# Binder design review: barnase inhibitor from Cytophagales

Target sequence: MANFRVVQSDSDLKRYADFRIARIDGQKAQTFKAFYELIARELKFPDYFEFNLESLDELLNDLDWLENDKIALYITHSDAFLSQEKSETKKAELLTILDVAAEDWKWVDEEEEGITPRELVILFQPGDAFMALLDKEEFAYDPIV

Starting minibinder: MKFEDLSEEDKEILRFIAYYYKLRRKGKLDFDFDLYFQYMKYMKYLYKLLGGEGLSEFVKKLARR

A model of the two together, with the target as the first chain:
């Protein structure tokens, strides 16, 4: 199942009742800076977060400060998400970091590395602009079943 | 599917993925978005070939010492 998953109704969220849901309201995350501030609050990022792609990648692959094993980034109002940003390339770079982090967590071997296995998924409300970006940059996504 | 059933090219791609993952996990790689893209493309390719559980099992075994 793809790491990006489209939420078609509120009942789809029942499958994620045991997840920590980091709510990324696209109306409040219209710029990269606003997104970084919002995800840092929702996931309790440590003070050394530098509000850039490299620091985001580092922290999404760490998560040691969180007790939650299952984490969902839920993007609402997806057409507003990063809508004030002009660079499609930079948007794609951010989405790649989310996708890669979600995939890498599936590969953690707790017995060998001593790292708590986690599950990371990206949920989103449907939106023409957001889904066009996913399609153009070839990010797979699936309906929640 | 067993590792021995893979082509030599597919084995090399798996070794790269496991090695790159290992370095990423240990924080030993400078950030390089071109490498992230290549890593993602190889993951997609192997995902089609092996399935999600198959890929995960091989990467875990190869990343283990």
């Amino acid at each position: 199942m793809a790491n990006f998953r489209v939420v078609q109704s509120d009942s789809d969220l029942k499958r994620y009742a045991d997840f920590r849901i980091a709510r990324i309201d696209g109306q409040k995350a219209q710029t990269f800076k606003a997104f970084y501030e919002l995800i840092a609050r929702e996931l309790k990022f440590p003070d050394y977060f530098e509000f850039n792609l490299e620091s985001l990648d580092e922290l999404l692959n760490d998560l040691d400060w969180l007790e939650n094993d299952k984490i969902a980034l839920y993007i609402t109002h997806s057409d507003a998400f990063l809508s004030q940003e002009k660079s499609e390339t930079k948007k794609a770079e951010l989405l790649t970091i989310l996708d890669v982090a979600a995939e890498d967590w599936k590969w953690v071997d707790e017995e060998e590395e001593g790292i708590t296995p986690r599950e990371l998924v990206i949920l989103f409300q449907p939106g023409d602009a957001f889904m066009a970006l996913l399609d153009k940059e070839e990010f797979a996504y699936d309906p929640i079943v | 599917m067993k590792f021995e059933d893979l082509s030599e090219e597919d084995k090399e791609i798996l070794r790269f993925i496991a090695y790159y993952y290992k370095l990423r996990r240990k924080g030993k790689l400078d950030f390089d978005f071109d490498l992230y893209f290549q890593y993602m493309k190889y993951m997609k390719y192997l995902y089609k070939l092996l399935g999600g559980e198959g890929l995960s099992e091989f990467v875990k075994k190869l990343a283990r010492r």

All structures and binding changes here are computed predictions rather than measurements.

## Met40→Thr and Met43→Asn

When Met40→Thr and Met43→Asn are modeled in the binder's second helix, the complex is stabilized. Thr40 rests against the target's Thr96 and Val100, which methionine only grazed. Asn43 keeps target Trp107 but gives up Val100 and Glu103, and binder Lys44 loses a hydrogen bond to the target backbone. With more contact lost than gained, the improvement has no obvious explanation. Both mutations carry forward.

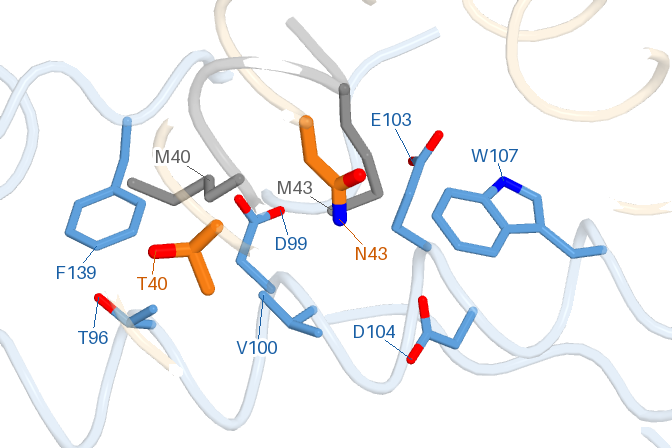
Met40→Thr and Met43→Asn near target Thr96, Val100, Glu103 and Trp107, with old side chains gray, new ones orange and target residues blue. Here and below, any dashes link polar atoms that lie close in one sampled model; the discussion ignores those that don't recur across predictions.

## Ile17→Met, Phe31→Lys and Tyr36→Trp

Ile17→Met, Phe31→Lys and Tyr36→Trp together hurt predicted binding badly, leaving no reliable placement for the binder. Ile17 lay against target Trp107, the loop residue Phe31 against Glu54 and Asp57, and Tyr36 against Asp57, Ile97 and Val100. Losing one ring while enlarging its neighbor may spoil the fit. The candidate is dropped.

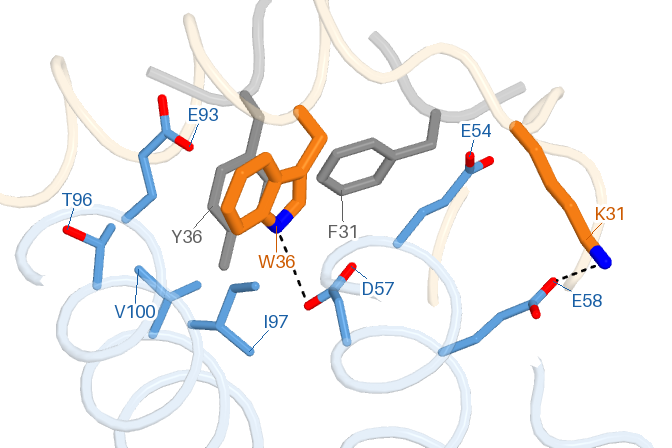
Phe31→Lys and Tyr36→Trp near target Glu54, Asp57, Ile97 and Val100.

## Phe33→Met and Ser56→Ala

With Phe33→Met and Ser56→Ala, predicted binding is down against the best design so far. Met33 stays on target Glu93 and trades Leu53 for Thr96. In the binder's third helix, Ala56 lacks the hydroxyl that hydrogen-bonded to the backbone of target Lys106, a plausible source of the loss. Neither mutation is kept.

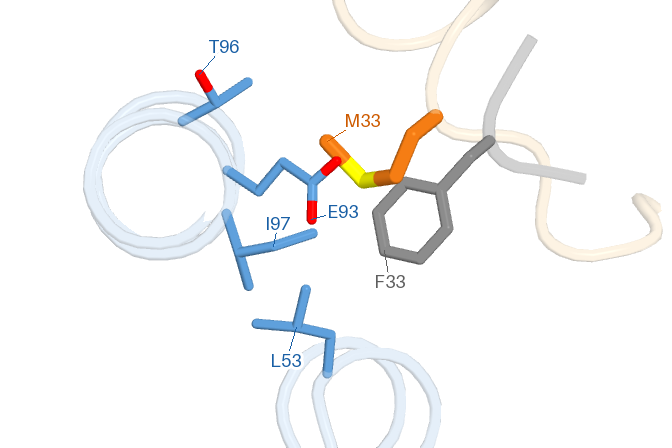
Phe33→Met near target Leu53, Glu93, Thr96 and Ile97.

## Asn43→Gly and Arg64→Val

Modeling Asn43→Gly with Arg64→Val strongly destabilizes the complex, and no dependable pose emerges. Glycine removes a side chain that touched target Trp107 and tends to weaken helices. Valine cannot form the salt bridges that Arg64, in the binder's tail, made with target Asp109 and Glu111. Either could matter, and both are discarded.

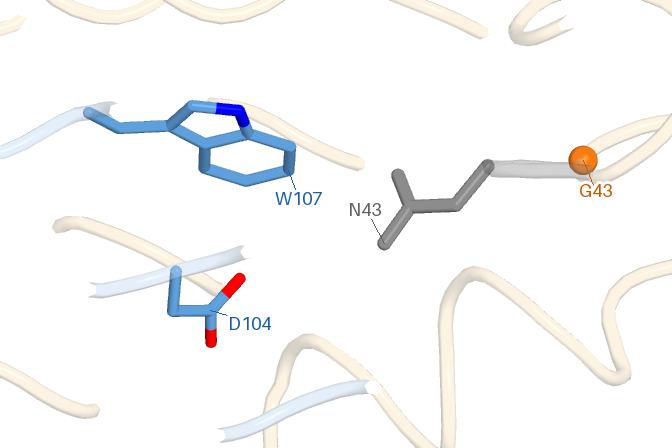
Asn43→Gly near target Asp104 and Trp107, with the variant laid onto the earlier design's pose.

## Arg24→Ile and Lys60→Glu

Arg24→Ile and Lys60→Glu do severe harm to predicted binding, and the binder's position becomes uncertain. Arg24, in the first helix, formed a salt bridge with target Asp104. Lys60 lay on target Trp107 and hydrogen-bonded to the Lys106 backbone. Removing positive charge and adding negative charge probably suits this acidic surface poorly. The pair is rejected.

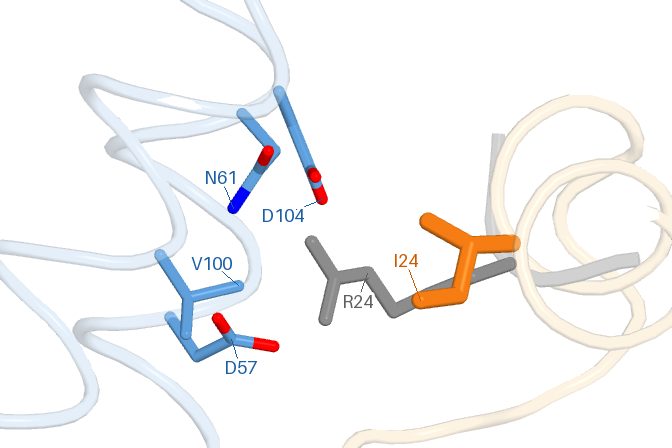
Arg24→Ile near target Asp57, Asn61 and Asp104, with the variant laid onto the earlier design's pose.

## Ile17→Met, Asn43→Phe and Tyr47→His

Predicted binding falls with Ile17→Met, Asn43→Phe and Tyr47→His. Met17 still meets target Trp107, and His47, like the tyrosine, only brushes Met1 and Glu103. The clearest change is Phe43, which leaves target Trp107 for Asp99, Val100 and Glu103. A nonpolar ring between carboxylates may be a poor exchange. None is retained.

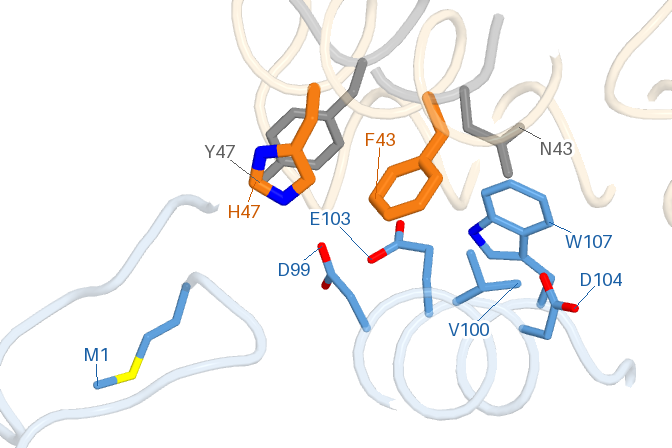
Asn43→Phe and Tyr47→His near target Met1, Asp99, Val100, Glu103 and Trp107.

## Leu55→Ala and Lys60→Met

When Leu55→Ala and Lys60→Met are modeled, the complex is greatly destabilized and has no trustworthy pose. Both original residues pressed on target Trp107 from the binder's third helix. Alanine offers the indole much less surface, and methionine cannot donate lysine's hydrogen bond to target Lys106, so both changes may loosen this region. They are dropped.

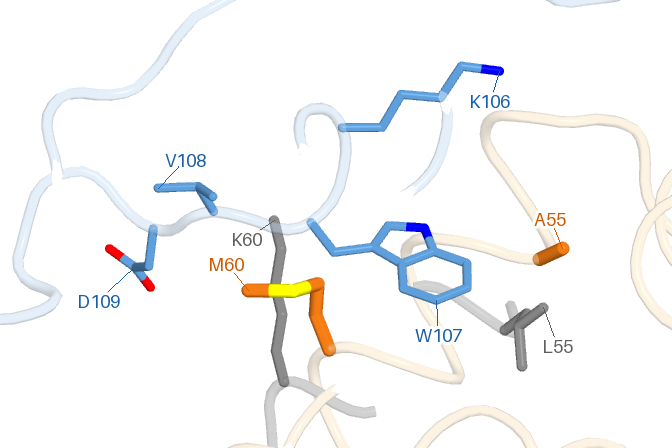
Leu55→Ala and Lys60→Met near target Lys106, Trp107, Val108 and Asp109.

## Leu35→Ile, Gln38→Leu and Leu55→Ile

Leu35→Ile, Gln38→Leu and Leu55→Ile hurt predicted binding sharply, with no convincing arrangement of the chains. Of the original residues, only Leu55 steadily touched the target, at Trp107. Isoleucine branches closer to the backbone and might disturb that contact or the binder's own fold, but the cause is unresolved. The best design so far stands.

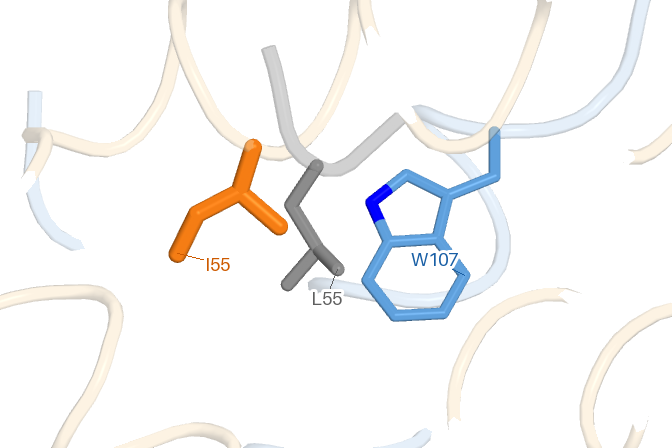
Leu55→Ile beside target Trp107.

## Ile17→Met and Tyr39→Lys

With Ile17→Met and Tyr39→Lys, predicted binding is far lower and the binder cannot be placed reliably. Ile17 touched target Trp107, while Tyr39, in the second helix, covered Val100 and Trp107 and hydrogen-bonded to Asp104. Putting flexible chains at both positions may leave the tryptophan poorly supported. The pair is set aside.

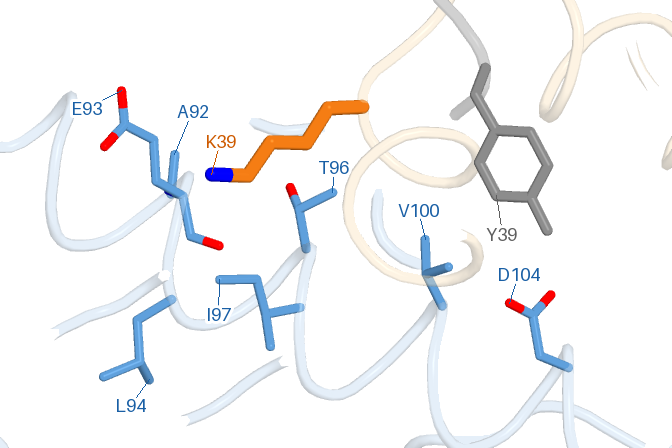
Tyr39→Lys near target Ile97, Val100 and Asp104, with the variant laid onto the earlier design's pose.

## Tyr36→Leu and Ser56→Ala

Modeling Tyr36→Leu with Ser56→Ala destabilizes the complex severely, leaving its geometry uncertain. The mutations remove a ring that lay on target Asp57, Ile97 and Val100, and a hydrogen bond to the Lys106 backbone. Both candidates containing Ala56 fare worse, which casts suspicion on it without isolating it. This one is discarded.

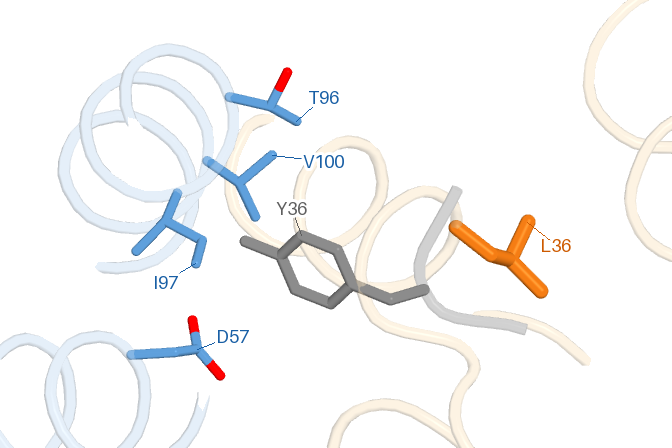
Tyr36→Leu near target Asp57, Thr96, Ile97 and Val100, with the variant laid onto the earlier design's pose.

## Phe33→Met, Tyr36→Leu and Thr40→Arg

Phe33→Met, Tyr36→Leu and Thr40→Arg help predicted binding greatly. Arg40 keeps threonine's contacts with target Thr96 and Val100, reaches Phe139, forms a salt bridge with Asp99 and hydrogen-bonds to the Glu138 backbone. Leu36 only skims the target, but binder Met33 and Phe31 both now reach its Ile97. Binder Tyr21 also gains a hydrogen bond to the backbone of target Trp107.

Arginine's length and charge offer the likeliest explanation, though it is never tested alone. Met33 and Leu36 each appeared in a losing candidate, so their earlier partner or context evidently mattered. All three carry forward.

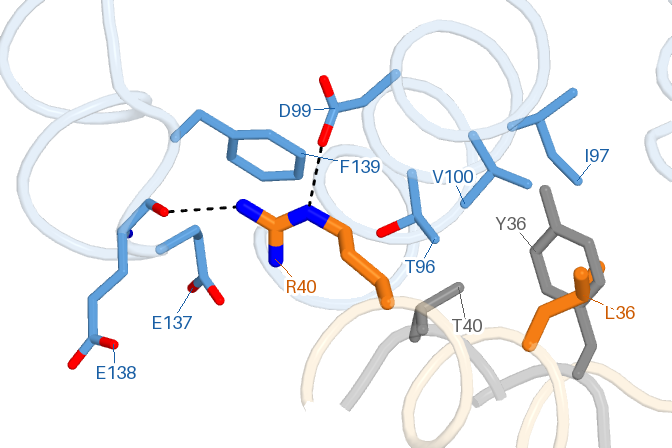
Thr40→Arg and Tyr36→Leu near target Thr96, Ile97, Asp99, Val100, Glu138 and Phe139.

## Arg25→Met and Tyr39→Phe

Predicted binding drops steeply with Arg25→Met and Tyr39→Phe. Arg25, in the first helix, hydrogen-bonded to the backbone of target Asn61 and touched Trp105 and Ile115; methionine meets only Asp104. Phe39 loses the hydrogen bond to target Asp104 and contact with Trp107, and binder Arg40 loses its salt bridge. Removing hydrogen-bond donors from this polar patch is probably costly. Neither is kept.

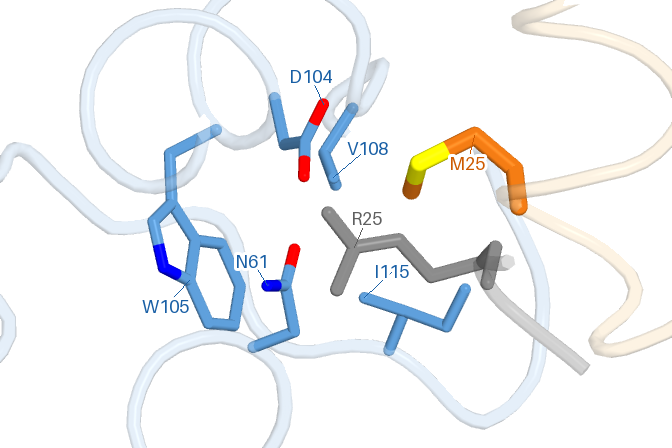
Arg25→Met near target Asn61, Asp104, Trp105 and Ile115.

## Tyr21→Phe and Asn43→Thr

When Tyr21→Phe and Asn43→Thr are modeled, the complex is stabilized. Phe21, in the first helix, gives up hydrogen bonds to the target backbone but stays on Asp104 and Trp107 and now lies against Val108, suggesting that the ring matters more than the hydroxyl. Thr43 keeps target Trp107 and adds Glu103. Binder Tyr47 gains a hydrogen bond to the backbone of target Met1. Both mutations carry forward.

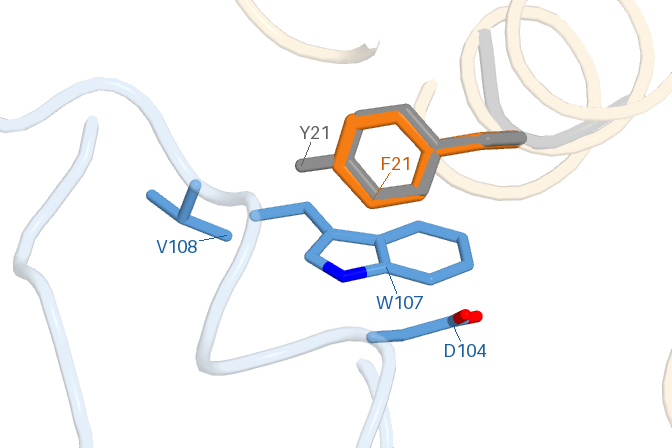
Tyr21→Phe near target Asp104, Trp107 and Val108.

## Phe21→Leu and Thr43→Ser

Phe21→Leu and Thr43→Ser hurt predicted binding heavily. Leu21 retains target Asp104 and Trp107 but loses Val108. Ser43, without threonine's methyl group, loses target Glu103 and scarcely reaches Trp107. Both side chains shrink, which probably leaves the tryptophan less snugly enclosed. The pair is dropped.

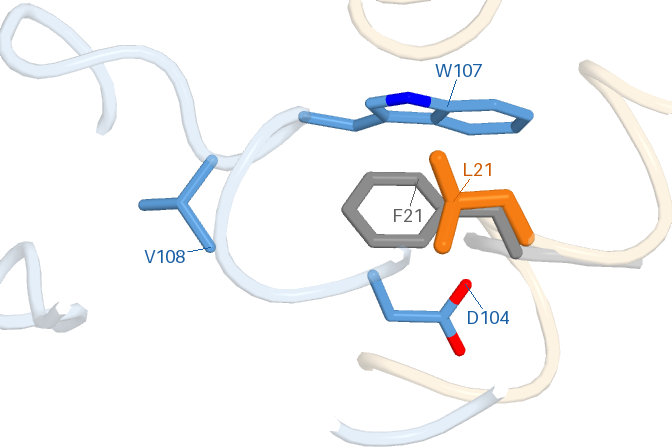
Phe21→Leu near target Asp104, Trp107 and Val108.

## Phe37→Lys, Tyr45→Glu and Tyr47→Arg

With Phe37→Lys, Tyr45→Glu and Tyr47→Arg in the second helix, predicted binding is about level with the best design so far. Lys37 forms a salt bridge with target Glu93 but loses Thr96. Arg47 pairs with target Glu103 but approaches the positive Lys106. Position 45 has no steady target contact either way. Gains and costs may cancel, and none of the mutations is adopted.

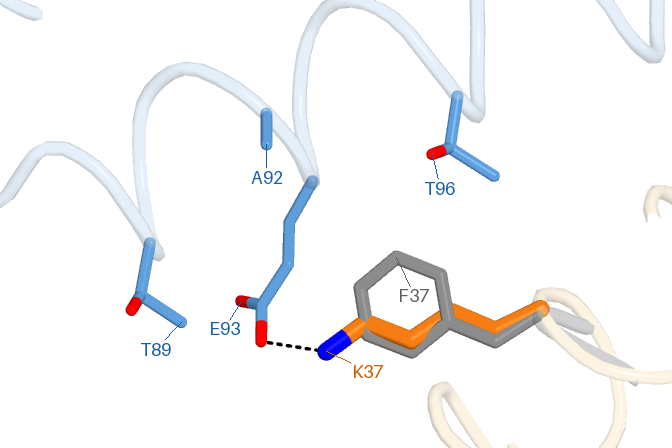
Phe37→Lys near target Ala92, Glu93 and Thr96.

## Ile17→Ser and Phe37→Tyr

Modeling Ile17→Ser with Phe37→Tyr destabilizes the complex. Tyr37 preserves contact with target Glu93 and Thr96 and adds a hydrogen bond to the Glu93 backbone. The small, polar Ser17 hardly reaches target Trp107, so lost nonpolar contact is the more likely cause. Both are discarded.

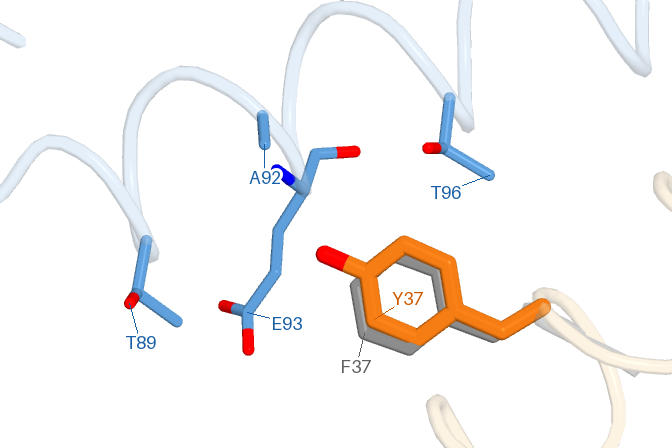
Phe37→Tyr near target Ala92, Glu93 and Thr96.

## Phe31→His, Arg40→His and Thr43→Asp

Phe31→His, Arg40→His and Thr43→Asp do major damage to predicted binding. His31 loses the target's hydrophobic Leu53 and Ile97. His40 has a hydrogen bond to target Asp99 in place of the salt bridge, and none to the Glu138 backbone. Asp43 leaves target Trp107 and brings a negative charge close to Glu103. Each plausibly contributes, and none is kept.

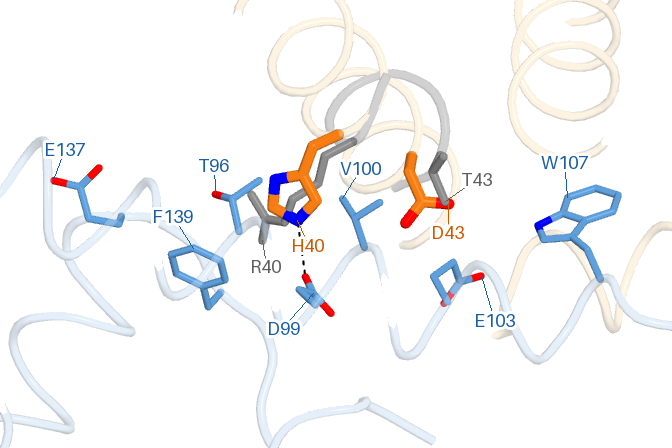
Arg40→His and Thr43→Asp near target Asp99, Glu103, Trp107 and Phe139.

## Tyr39→Lys, Lys44→Arg and Gly54→Ile

Predicted binding rises with Tyr39→Lys, Lys44→Arg and Gly54→Ile. Lys39 still lies along target Val100 and Trp107, and replaces the hydrogen bond to Asp104 with a salt bridge. Arg44 keeps a hydrogen bond to the backbone of target Glu138 but loses the salt bridge there. Binder Arg40 trades its salt bridge with target Asp99 for a hydrogen bond to the Glu137 backbone. Ile54 has no steady target contact, though replacing glycine may firm up the third helix.

Lys39 fared badly alongside Met17 in an earlier background, so its value may depend on its surroundings. All three mutations carry forward.

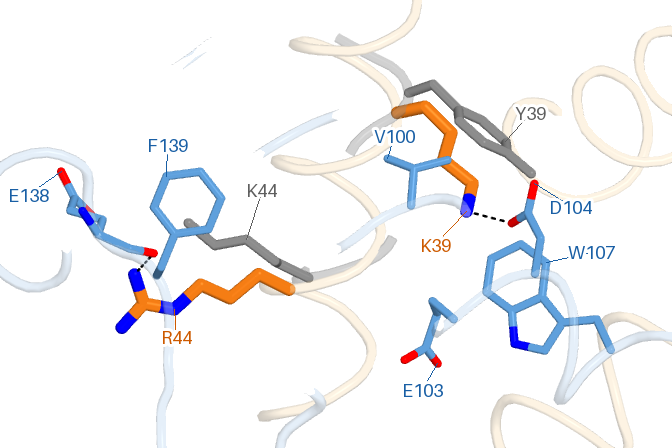
Tyr39→Lys and Lys44→Arg near target Val100, Asp104, Trp107 and Glu138.

## Arg24→Phe and Met33→Ser

When Arg24→Phe and Met33→Ser are modeled, the complex is strongly destabilized. Phe24 touches target Asn61, Asp104, Trp105 and Ile115 but cannot replace the salt bridges to Asp57 and Asp104. Ser33 leaves target Glu93, Thr96 and Ile97 for Glu54. The added ring contacts apparently fail to offset the lost charge pairing and methionine packing. The candidate is rejected.

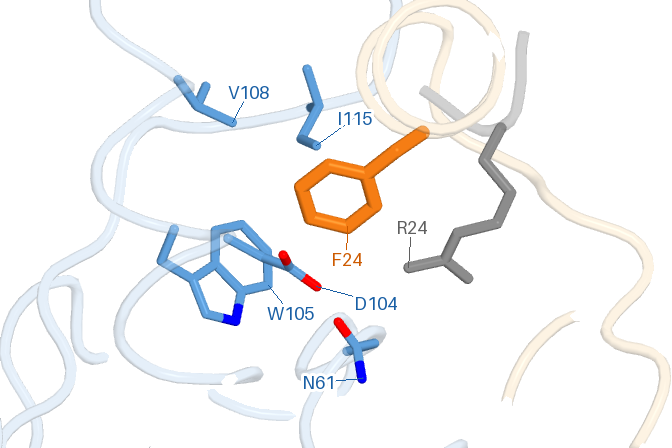
Arg24→Phe near target Asn61, Asp104, Trp105 and Ile115, with the old binder laid onto the new pose.

## The resulting design

The best design overall is the candidate that adds Tyr39→Lys, Lys44→Arg and Gly54→Ile. It also carries Phe21, Met33, Leu36, Arg40 and Thr43 from earlier candidates. Its predicted binding is far better than that of the starting design, and its interface is modeled with confidence.

Final sequence: MKFEDLSEEDKEILRFIAYYFKLRRKGKLDFDMDLLFQKRKYTRYLYKLLGGEILSEFVKKLARR

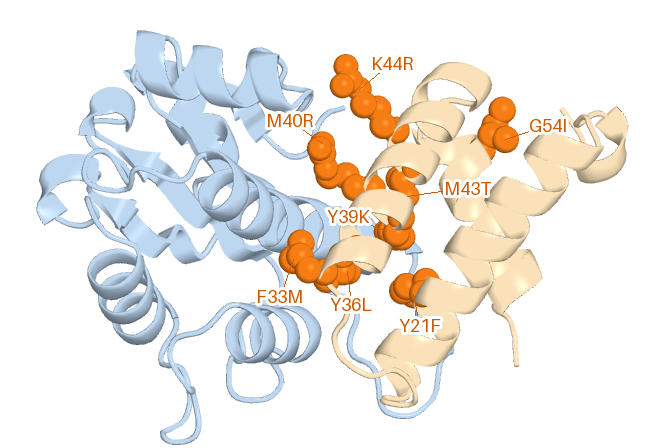
The whole final complex, with the target pale blue, the binder pale orange and side chains that differ from the start as orange spheres.

## What this target wants

Every candidate combines mutations, so preferences at single positions are inferences. The predictions favor enclosing target Trp107 with the binder's Ile17, Phe21, Thr43, Leu55 and Val59, plus the carbon chains of Lys39 and Lys60. Position 21 does best with an aromatic ring, and 43 with a compact side chain that still reaches the tryptophan. Nearby, binder Ser56 supplies a hydrogen bond to the backbone of target Lys106.

Along the target's acidic surface, the predictions favor long, positive side chains: binder Arg24 for Asp57 and Asp104, Lys39 for Asp104, Arg25 for the Asn61 backbone, and Arg40 and Arg44 for the backbone around Glu138. Binder Phe31 and Met33 provide nonpolar cover around target Leu53 and Ile97, while position 36 needs no ring in this setting.

The predictions disfavor shrinking the side chains around target Trp107, making binder positions 31 and 33 polar, removing the arginines at 24, 25 or 40, and placing acids at 43 or 60. Extra salt bridges from binder positions 37 and 47 bring no predicted gain in the combination tried, so positive charge appears most useful where it also preserves close packing.